Editing an antibody against a DUF3168 domain-containing protein

The target is a DUF3168 domain-containing protein, whose residues carry no prefix: MIEIHLNTRLAPLVDGRLYPGVAPEGAAKPYLVYTVVSQPQSFTLSGPDGGGDANVQVTCWSDDHVEALQTAQALLEEATRSGAEGFGCAGAQRVPDDHDAGLYGIGWEFTLTPLE

The starting antibody Fv, with heavy (H:) and light (L:) chains each numbered sequentially: VH: QVQLQESGPGLVKPSETLSLTCTVSGGSKSFSIFFWGWIRQPPGKGLEWIGSIHSSGITNYNPSLKSRVTISVDTSKNQFSLKMNSMTAADTAVYYCARVLHLIIYGGGEHIVEFVSYWGQGTLVTVSS VL: QSALTQPPSVSGAPGQRVAISCTGSSALIGPNNEVHWYQQLPRTAPKLLIYGNSLRFSGVPDRFSGSQSGTSASLVITGLQPEDEADYFCQSFDNSLRALVFGTGTKVTVL

This is the structural model for those sequences.
Amino acid sequence: MIEIHLNTRLAPLVDGRLYPGVAPEGAAKPYLVYTVVSQPQSFTLSGPDGGGDANVQVTCWSDDHVEALQTAQALLEEATRSGAEGFGCAGAQRVPDDHDAGLYGIGWEFTLTPLE
Amino acid sequence: QVQLQESGPGLVKPSETLSLTCTVSGGSKSFSIFFWGWIRQPPGKGLEWIGSIHSSGITNYNPSLKSRVTISVDTSKNQFSLKMNSMTAADTAVYYCARVLHLIIYGGGEHIVEFVSYWGQGTLVTVSS
Amino acid sequence: QSALTQPPSVSGAPGQRVAISCTGSSALIGPNNEVHWYQQLPRTAPKLLIYGNSLRFSGVPDRFSGSQSGTSASLVITGLQPEDEADYFCQSFDNSLRALVFGTGTKVTVL
């Protein structure tokens, strides 16, 4: 589903270090963490139809602030790239920057449209 | 930490071509994300940006040097290089390689932010017969 | 011609405040042209001090601060210390030429 496409599209930016929800302790930097914030479902007589647009927050974490900034720029460019497989991007909003446990978090909330 | 190390000849004869290589270590997983640049400083003088390259091959050059400069990248070795033709005594300088941040700022008119986050130690290149 | 101008030198006694100006055209300093600052200690490579007008790079003491107003930027050093004796360069990006532009440089002397 959307998680498979997030991994295919975004993991190469960080050499596979894309994590759902929380990164493993000791993860190498930089890494990406994503959360599917919402994905509304509509229903047919046979059940859910696989959902509409997904709201996905993706945050880049690094102990180097400049590295976090550059990685977040690459994230924005890849997520919004026209004609890419798996999903399109209908919108992107910068989330508030974070600094926690010596790490800088810089990220986006994307509105992603699943593609056939 | 990212480390940048210049290598190449310290002496070049007039009219010959300078060839320098920068090896990036300690940040190999970040190599494809950043731009990488060359900057020079004549002895006792200021800094002059020569050009920058991204691992995709996108390249920008100082317009005053563009006709004789080529920058290239080898992502398999985490290396990038400078070739500068037709060297003269005026090209005697310390040459630095650099990690360059490149951001696109949206809203209120799109603009680009670039600055150097890390510098190599520099290598003196003397142009003399 | 696109240039960033700095005073050639400034000086101060230990503990004092010094300010370094960086001036340029509206193509080089303004709302869409952030200013960055580098310190170059004698016989060493430059290192990043301030980026994005006012953000301190990792490890830079808070006695260094940067600001930008109009077509001018300023680096301020408070509590001046002997190890601050160095050359200081501002830098911006010319969006039309896609080029990094460095200032003329300022030597800070600690008296």

Nothing here is measured; every structure and outcome is a computed prediction.

Problem: What's the predicted verdict on valine in place of both H:Leu101 and H:Gly108, in CDR-H3? The leucine rests against Val66 and Gln70 on a target helix, while the glycine has no stable contact.

Solution: Favourable: predicted binding improves, making this the current lead. H:Val101 keeps only Val66, and H:Val108 stays free. H:Lys29 picks up Asp15 and H:Leu103 loses Gln73, but these shifts don't explain the gain.

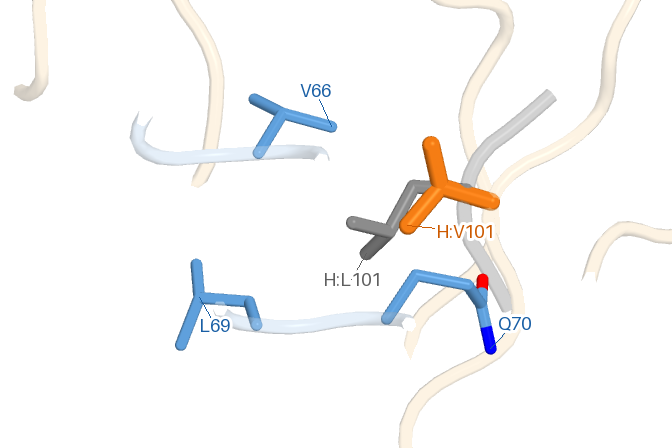
Valine in place of H:Leu101 near Val66 and Gln70, with the old side chain gray, the new one orange and target residues blue. Throughout, dashed lines are the polar contacts of just the one model drawn; some don't hold up in repeat predictions, and the text doesn't count them.

Problem: Is a mutant with arginine in place of H:Lys29 and asparagine in place of H:Phe34 predicted to bind less well than the current lead? These CDR-H1 residues touch Asp15 and Gln70, respectively.

Solution: Yes, less well, so it is dropped. The arginine only grazes Pro30 and Glu67. The asparagine hydrogen-bonds to Gln70, but H:Ile33 and H:His102 lose their backbone bonds to that residue, probably a poor trade.

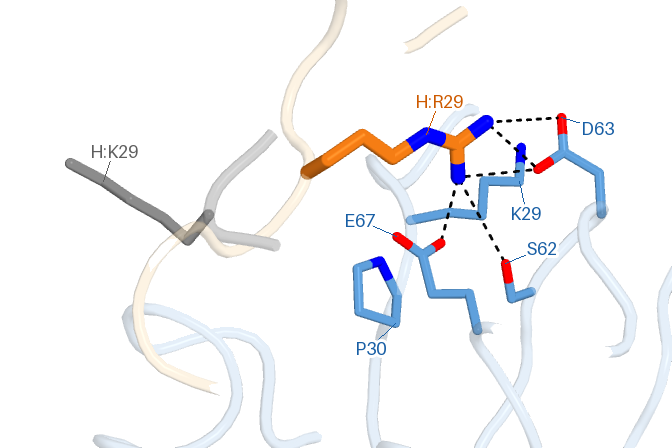
Arginine in place of H:Lys29 near Pro30 and Glu67, with the old binder overlaid on the new pose.

Problem: How does predicted binding change with tyrosine in place of H:Lys29, which touches Asp15, and alanine in place of L:Leu100, a CDR-L3 residue without steady contact?

Solution: It increases, and both edits stay. The tyrosine lies against Arg17 and Pro30 and hydrogen-bonds to the backbone of the target's Lys29; the alanine remains free. H:Leu103 regains Gln73, though H:Ile33 and H:Tyr106 each lose a hydrogen bond. A neutral ring may suit Arg17's neighbourhood, but neither edit is isolated.

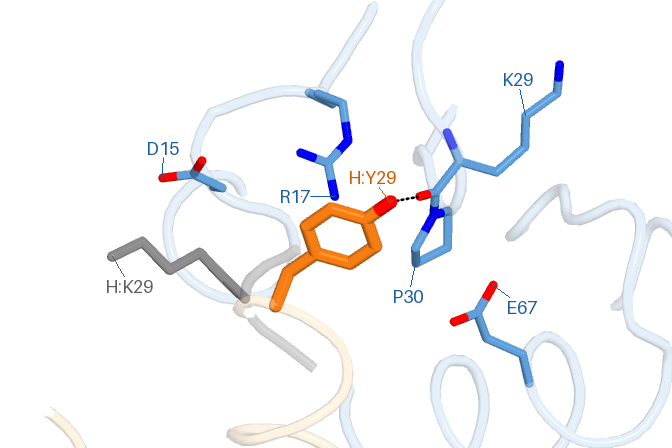
Tyrosine in place of H:Lys29 near Arg17, Lys29 and Pro30.

Problem: What's the verdict on serine in place of H:Ile33, alanine in place of H:His102 and asparagine in place of H:Ile104? H:Ile33 packs against Gln70, while the other two bond through backbone to Gln70 and Gln73, respectively.

Solution: Unfavourable, with far weaker predicted binding and no reliable pose. The current lead stays. Losing hydrophobic bulk while altering CDR-H3 may loosen the hold on the helix.

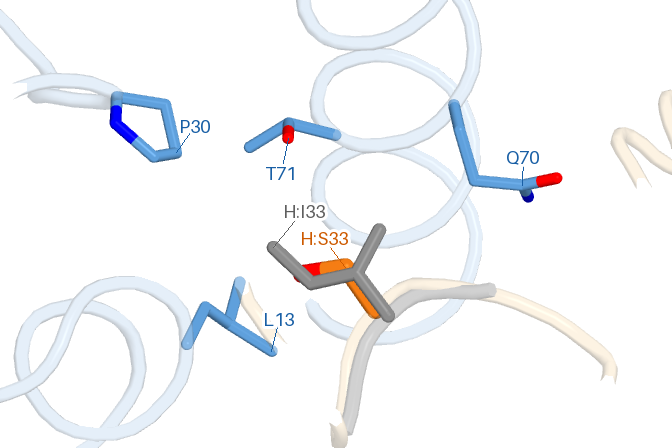
Serine in place of H:Ile33 near Gln70 and Thr71.

Problem: Does arginine in place of L:Phe57, a CDR-L2 residue resting on Val66, weaken predicted binding?

Solution: No, the modelled mutant binds better and becomes the current lead. The arginine forms a salt bridge with Asp64, and H:Tyr29 gains a hydrogen bond to Glu67. This edit comes alone, and pairing opposite charges is its likeliest advantage.

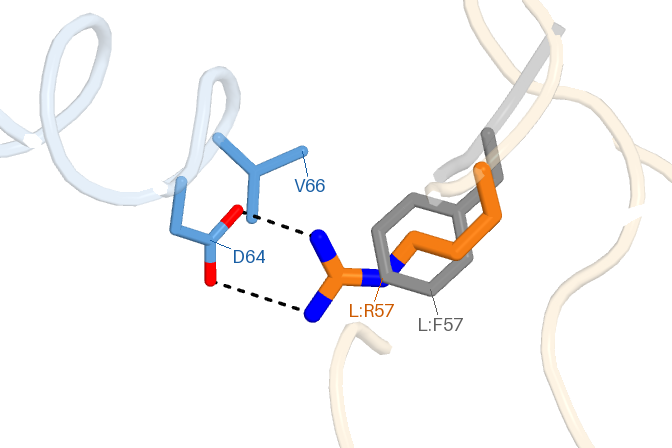
Arginine in place of L:Phe57 near Asp64 and Val66.

Problem: What is the predicted effect of threonine in place of H:Ser30, tyrosine in place of H:Glu114 and asparagine in place of H:Tyr118? None of the old residues steadily touches the target.

Solution: Predicted binding increases, and all three carry forward. Only the threonine makes contact, with Pro30 and Glu67, while H:Tyr29 swaps its Glu67 bond for packing against Arg17. Threonine's extra methyl may fill a gap, though the other edits could contribute.

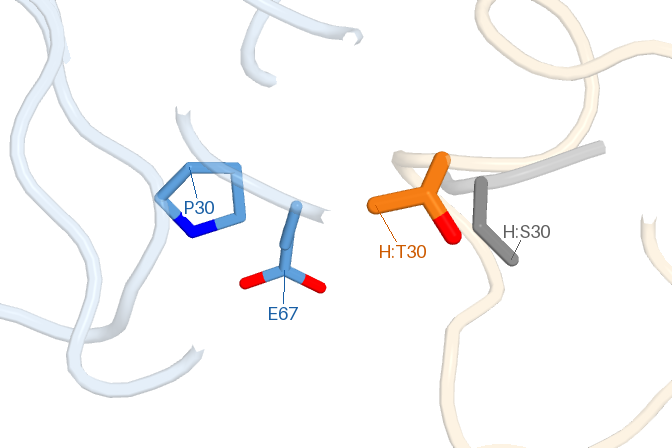
Threonine in place of H:Ser30 near Pro30 and Glu67.

Problem: What's the verdict on tyrosine in place of H:Thr30, phenylalanine in place of H:Leu103 and serine in place of L:Tyr51? The threonine touches Pro30 and Glu67, and the leucine Leu69, Gln70 and Gln73. L:Tyr51, in the framework, hydrogen-bonds to His65 and covers it and Val66.

Solution: Unfavourable: predicted binding is far weaker, and the mutant is discarded. No dependable pose emerges. Two new rings may crowd the interface while serine leaves a hollow.

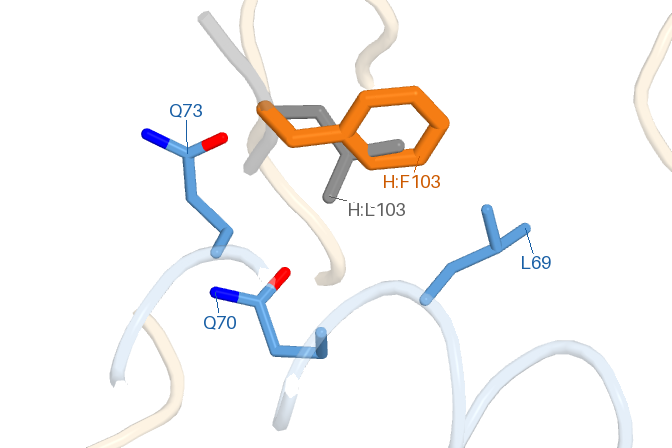
Phenylalanine in place of H:Leu103 near Leu69, Gln70 and Gln73.

Problem: Is predicted binding weaker with valine in place of H:Ile33, leucine in place of H:Phe34 and proline in place of L:Tyr51? The isoleucine touches Gln70, Thr71 and Ala74, the phenylalanine Glu67 and Gln70, and the tyrosine His65 and Val66.

Solution: Yes, far weaker, so the current lead holds. The pose is uncertain. All three side chains shrink, and proline may also distort the framework.

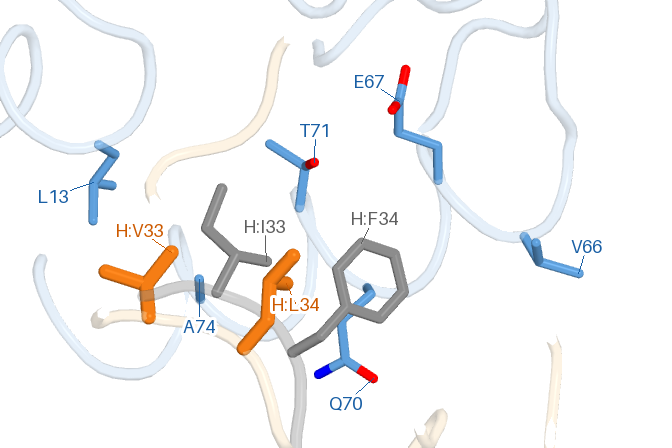
Valine in place of H:Ile33 and leucine in place of H:Phe34 near Glu67, Gln70 and Thr71, overlaid on the earlier pose.

Problem: How does predicted binding respond to serine in place of H:Tyr29 and proline in place of both H:Val108 and L:Arg57? The tyrosine touches Asp15 and Arg17, the valine is free, and the arginine pairs with Asp64 and touches Val66.

Solution: It decreases, and nothing is kept. The serine hydrogen-bonds to Asp15, and H:Ser28 to the backbone of the target's Lys29, but neither proline holds a contact. The lost salt bridge is a likely cost.

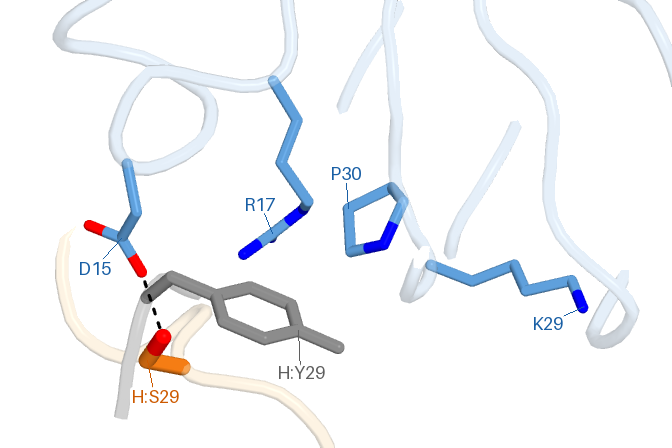
Serine in place of H:Tyr29 near Asp15 and Arg17.

Problem: What's the verdict on leucine in place of both H:Tyr29 and L:Tyr51, plus valine in place of H:Ile33? These touch, in turn, Asp15 and Arg17; His65 and Val66; and Gln70, Thr71 and Ala74.

Solution: Unfavourable, with far weaker predicted binding, so the current lead remains. The valine keeps all its partners, but H:Leu29 disengages and H:Thr30 loses Pro30. L:Leu51 retains only Val66. Lacking tyrosine's ring and hydroxyl, it gives up His65, plausibly an important loss.

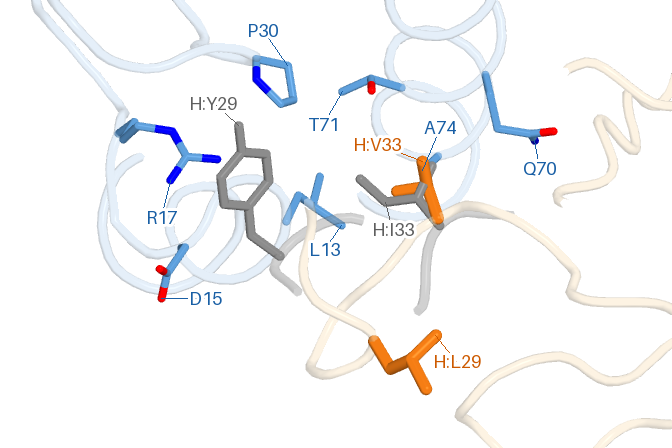
Valine in place of H:Ile33 and leucine in place of H:Tyr29 near Asp15, Arg17, Gln70 and Thr71.

Problem: Does lysine in place of H:Tyr29, which rests on Asp15 and Arg17, weaken predicted binding?

Solution: No, the modelled mutant binds about as well, and the current lead keeps its tyrosine. The lysine merely brushes Leu13 and Asp15, suggesting that the ring's contacts matter little in this background.

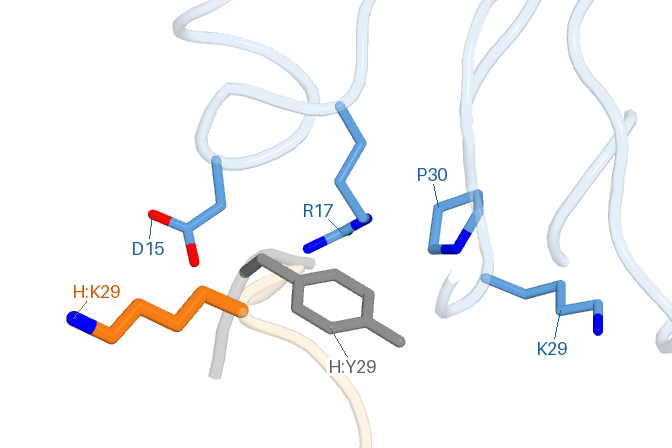
Lysine in place of H:Tyr29 near Asp15 and Arg17.

Problem: What happens to predicted binding with histidine in place of H:Tyr106, which touches Leu76, and tyrosine in place of L:Arg57, which meets Asp64 and Val66?

Solution: It decreases, and both edits are dropped. The histidine only skims Gln73 and Leu76. The new tyrosine keeps Val66 but cannot form a salt bridge. Either loss could be responsible.

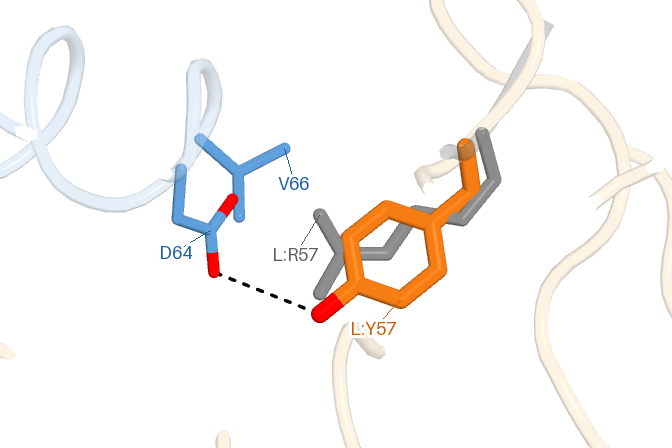
Tyrosine in place of L:Arg57 near Asp64 and Val66.

Problem: What's the verdict on isoleucine in place of H:Tyr29, glutamine in place of H:Leu103 and arginine in place of L:Tyr51? The old residues touch, in turn, Asp15 and Arg17; Leu69, Gln70 and Gln73; and His65 and Val66.

Solution: Unfavourable: predicted binding falls sharply, with no trustworthy pose, and the mutant is set aside. Polar and charged groups probably sit poorly against the hydrophobic Leu69 and Val66.

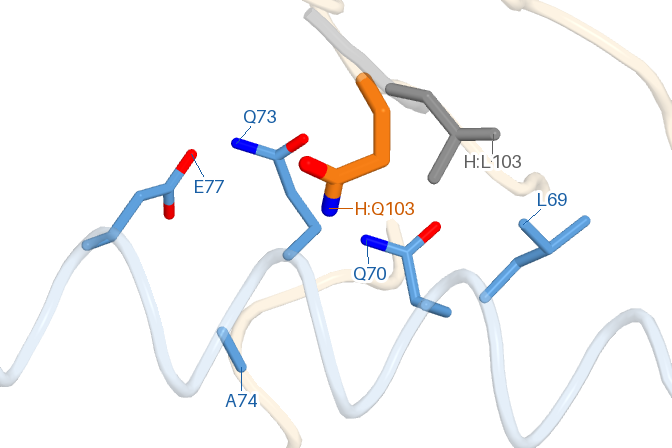
Glutamine in place of H:Leu103 near Leu69, Gln70 and Gln73, overlaid on the earlier pose.

Problem: Is predicted binding weaker with glutamine in place of H:Ile33, isoleucine in place of H:Leu103 and phenylalanine in place of H:Tyr106? These touch, in turn, Gln70, Thr71 and Ala74; Leu69, Gln70 and Gln73; and Leu76.

Solution: Yes, weaker, leaving the current lead unchanged. The glutamine keeps Ala74 and gains hydrogen bonds involving backbone at Leu13 and Gln70, but no longer packs against Gln70 or Thr71. H:Ile103 loses Gln73, while H:Phe106 keeps Leu76. The new bonds apparently don't repay the lost packing.

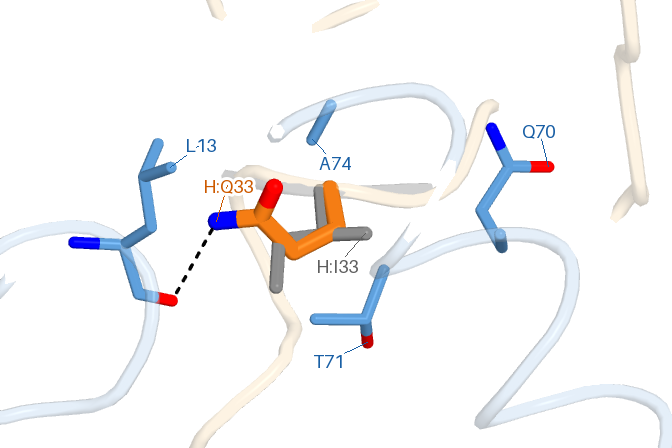
Glutamine in place of H:Ile33 near Leu13, Gln70 and Ala74.

Problem: What is the predicted effect of serine in place of H:Tyr29, threonine in place of H:Ile104 and lysine in place of L:Leu55? The tyrosine touches Asp15 and Arg17, the isoleucine bonds through backbone to Gln73, and the leucine, in CDR-L2, grazes His65.

Solution: Predicted binding increases, giving a new current lead. The serine hardly reaches its neighbours, the threonine preserves the backbone bond, and the lysine settles against His65. Lysine's longer reach may help, though no edit is isolated.

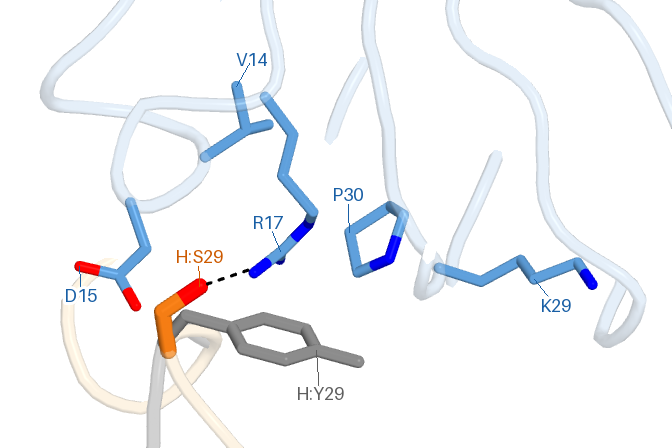
Serine in place of H:Tyr29 near Asp15 and Arg17.

Problem: What's the verdict on glycine in place of H:Arg99, which forms a salt bridge with Asp64, and asparagine in place of H:Thr104, which bonds through backbone to Gln73?

Solution: Unfavourable, with far weaker predicted binding and an unresolved pose, so neither stays. Glycine removes a charge pair and may slacken CDR-H3. Asparagine at this position is also suspect, having appeared in an earlier large drop.

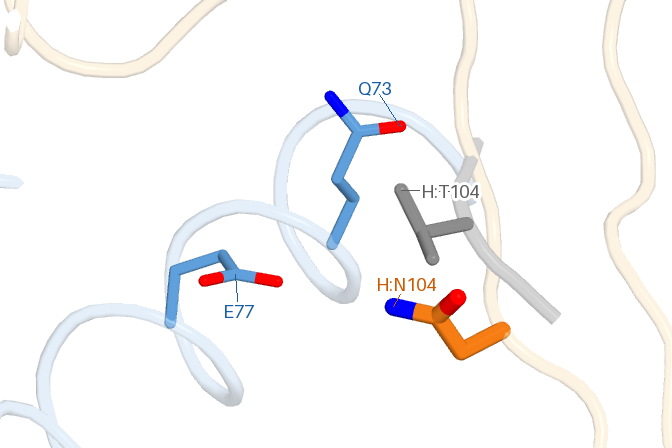
Asparagine in place of H:Thr104 near Gln73 and Glu77.

Problem: Is predicted binding weaker with glutamine in place of H:Ser29, serine in place of H:Phe34 and threonine in place of H:Ser117? H:Ser29 brushes Asp15 and Arg17, H:Phe34 packs against Glu67 and Gln70, and H:Ser117 grazes Val66.

Solution: Yes, far weaker, and the current lead stands. No pose is convincing. Losing the ring is the likeliest cause, since the other old residues make so little contact.

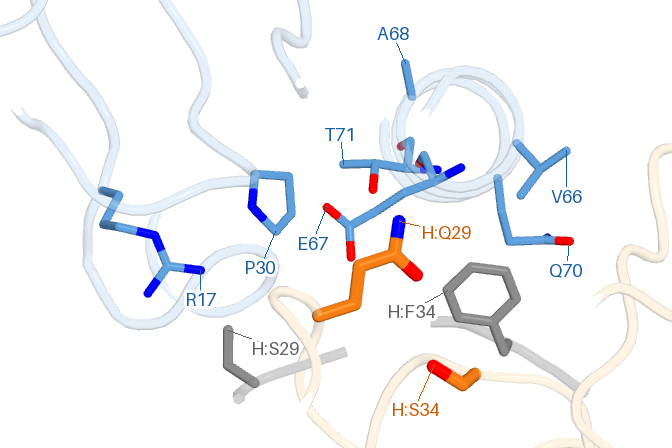
Glutamine in place of H:Ser29 and serine in place of H:Phe34 near Arg17, Glu67 and Gln70, overlaid on the earlier pose.

The best design overall is the mutant that introduced H:Thr104 and L:Lys55, with a confidently modelled interface and far better predicted binding than the start: VH: QVQLQESGPGLVKPSETLSLTCTVSGGSSTFSIFFWGWIRQPPGKGLEWIGSIHSSGITNYNPSLKSRVTISVDTSKNQFSLKMNSMTAADTAVYYCARVVHLTIYGVGEHIVYFVSNWGQGTLVTVSS VL: QSALTQPPSVSGAPGQRVAISCTGSSALIGPNNEVHWYQQLPRTAPKLLIYGNSKRRSGVPDRFSGSQSGTSASLVITGLQPEDEADYFCQSFDNSLRAAVFGTGTKVTVL

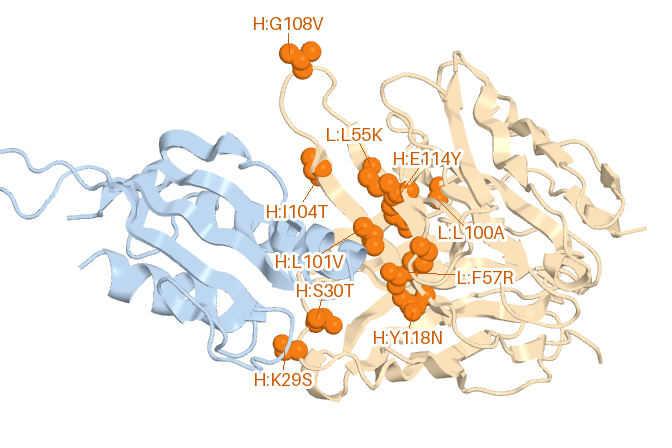
The final complex, with the target pale blue, the binder pale orange and changed side chains as orange spheres.

The predictions favor a binder that covers the helix from His65 to Leu76 and offers positive charge to Asp64, here through H:Arg99 and L:Arg57. The latter has the clearest support, as the only gain from a lone edit.

Along the helix, they favor hydrophobic and aromatic side chains: H:Ile33 and H:Phe34 around Gln70, H:Leu103 on Leu69, H:Tyr106 on Leu76, H:Phe115 on Val66, and L:Tyr51 with its hydroxyl at His65. H:His102 and H:Thr104 supply backbone hydrogen bonds, with isoleucine or threonine tolerated at the latter position. H:Thr30 and L:Lys55 add packing at the edges, while heavy position 29 looks forgiving.

The predictions argue against removing either arginine, trading helix packing for polar contacts, or replacing L:Tyr51, which always accompanies a large drop. Because these losses come from combined edits, blame for any single position remains an inference.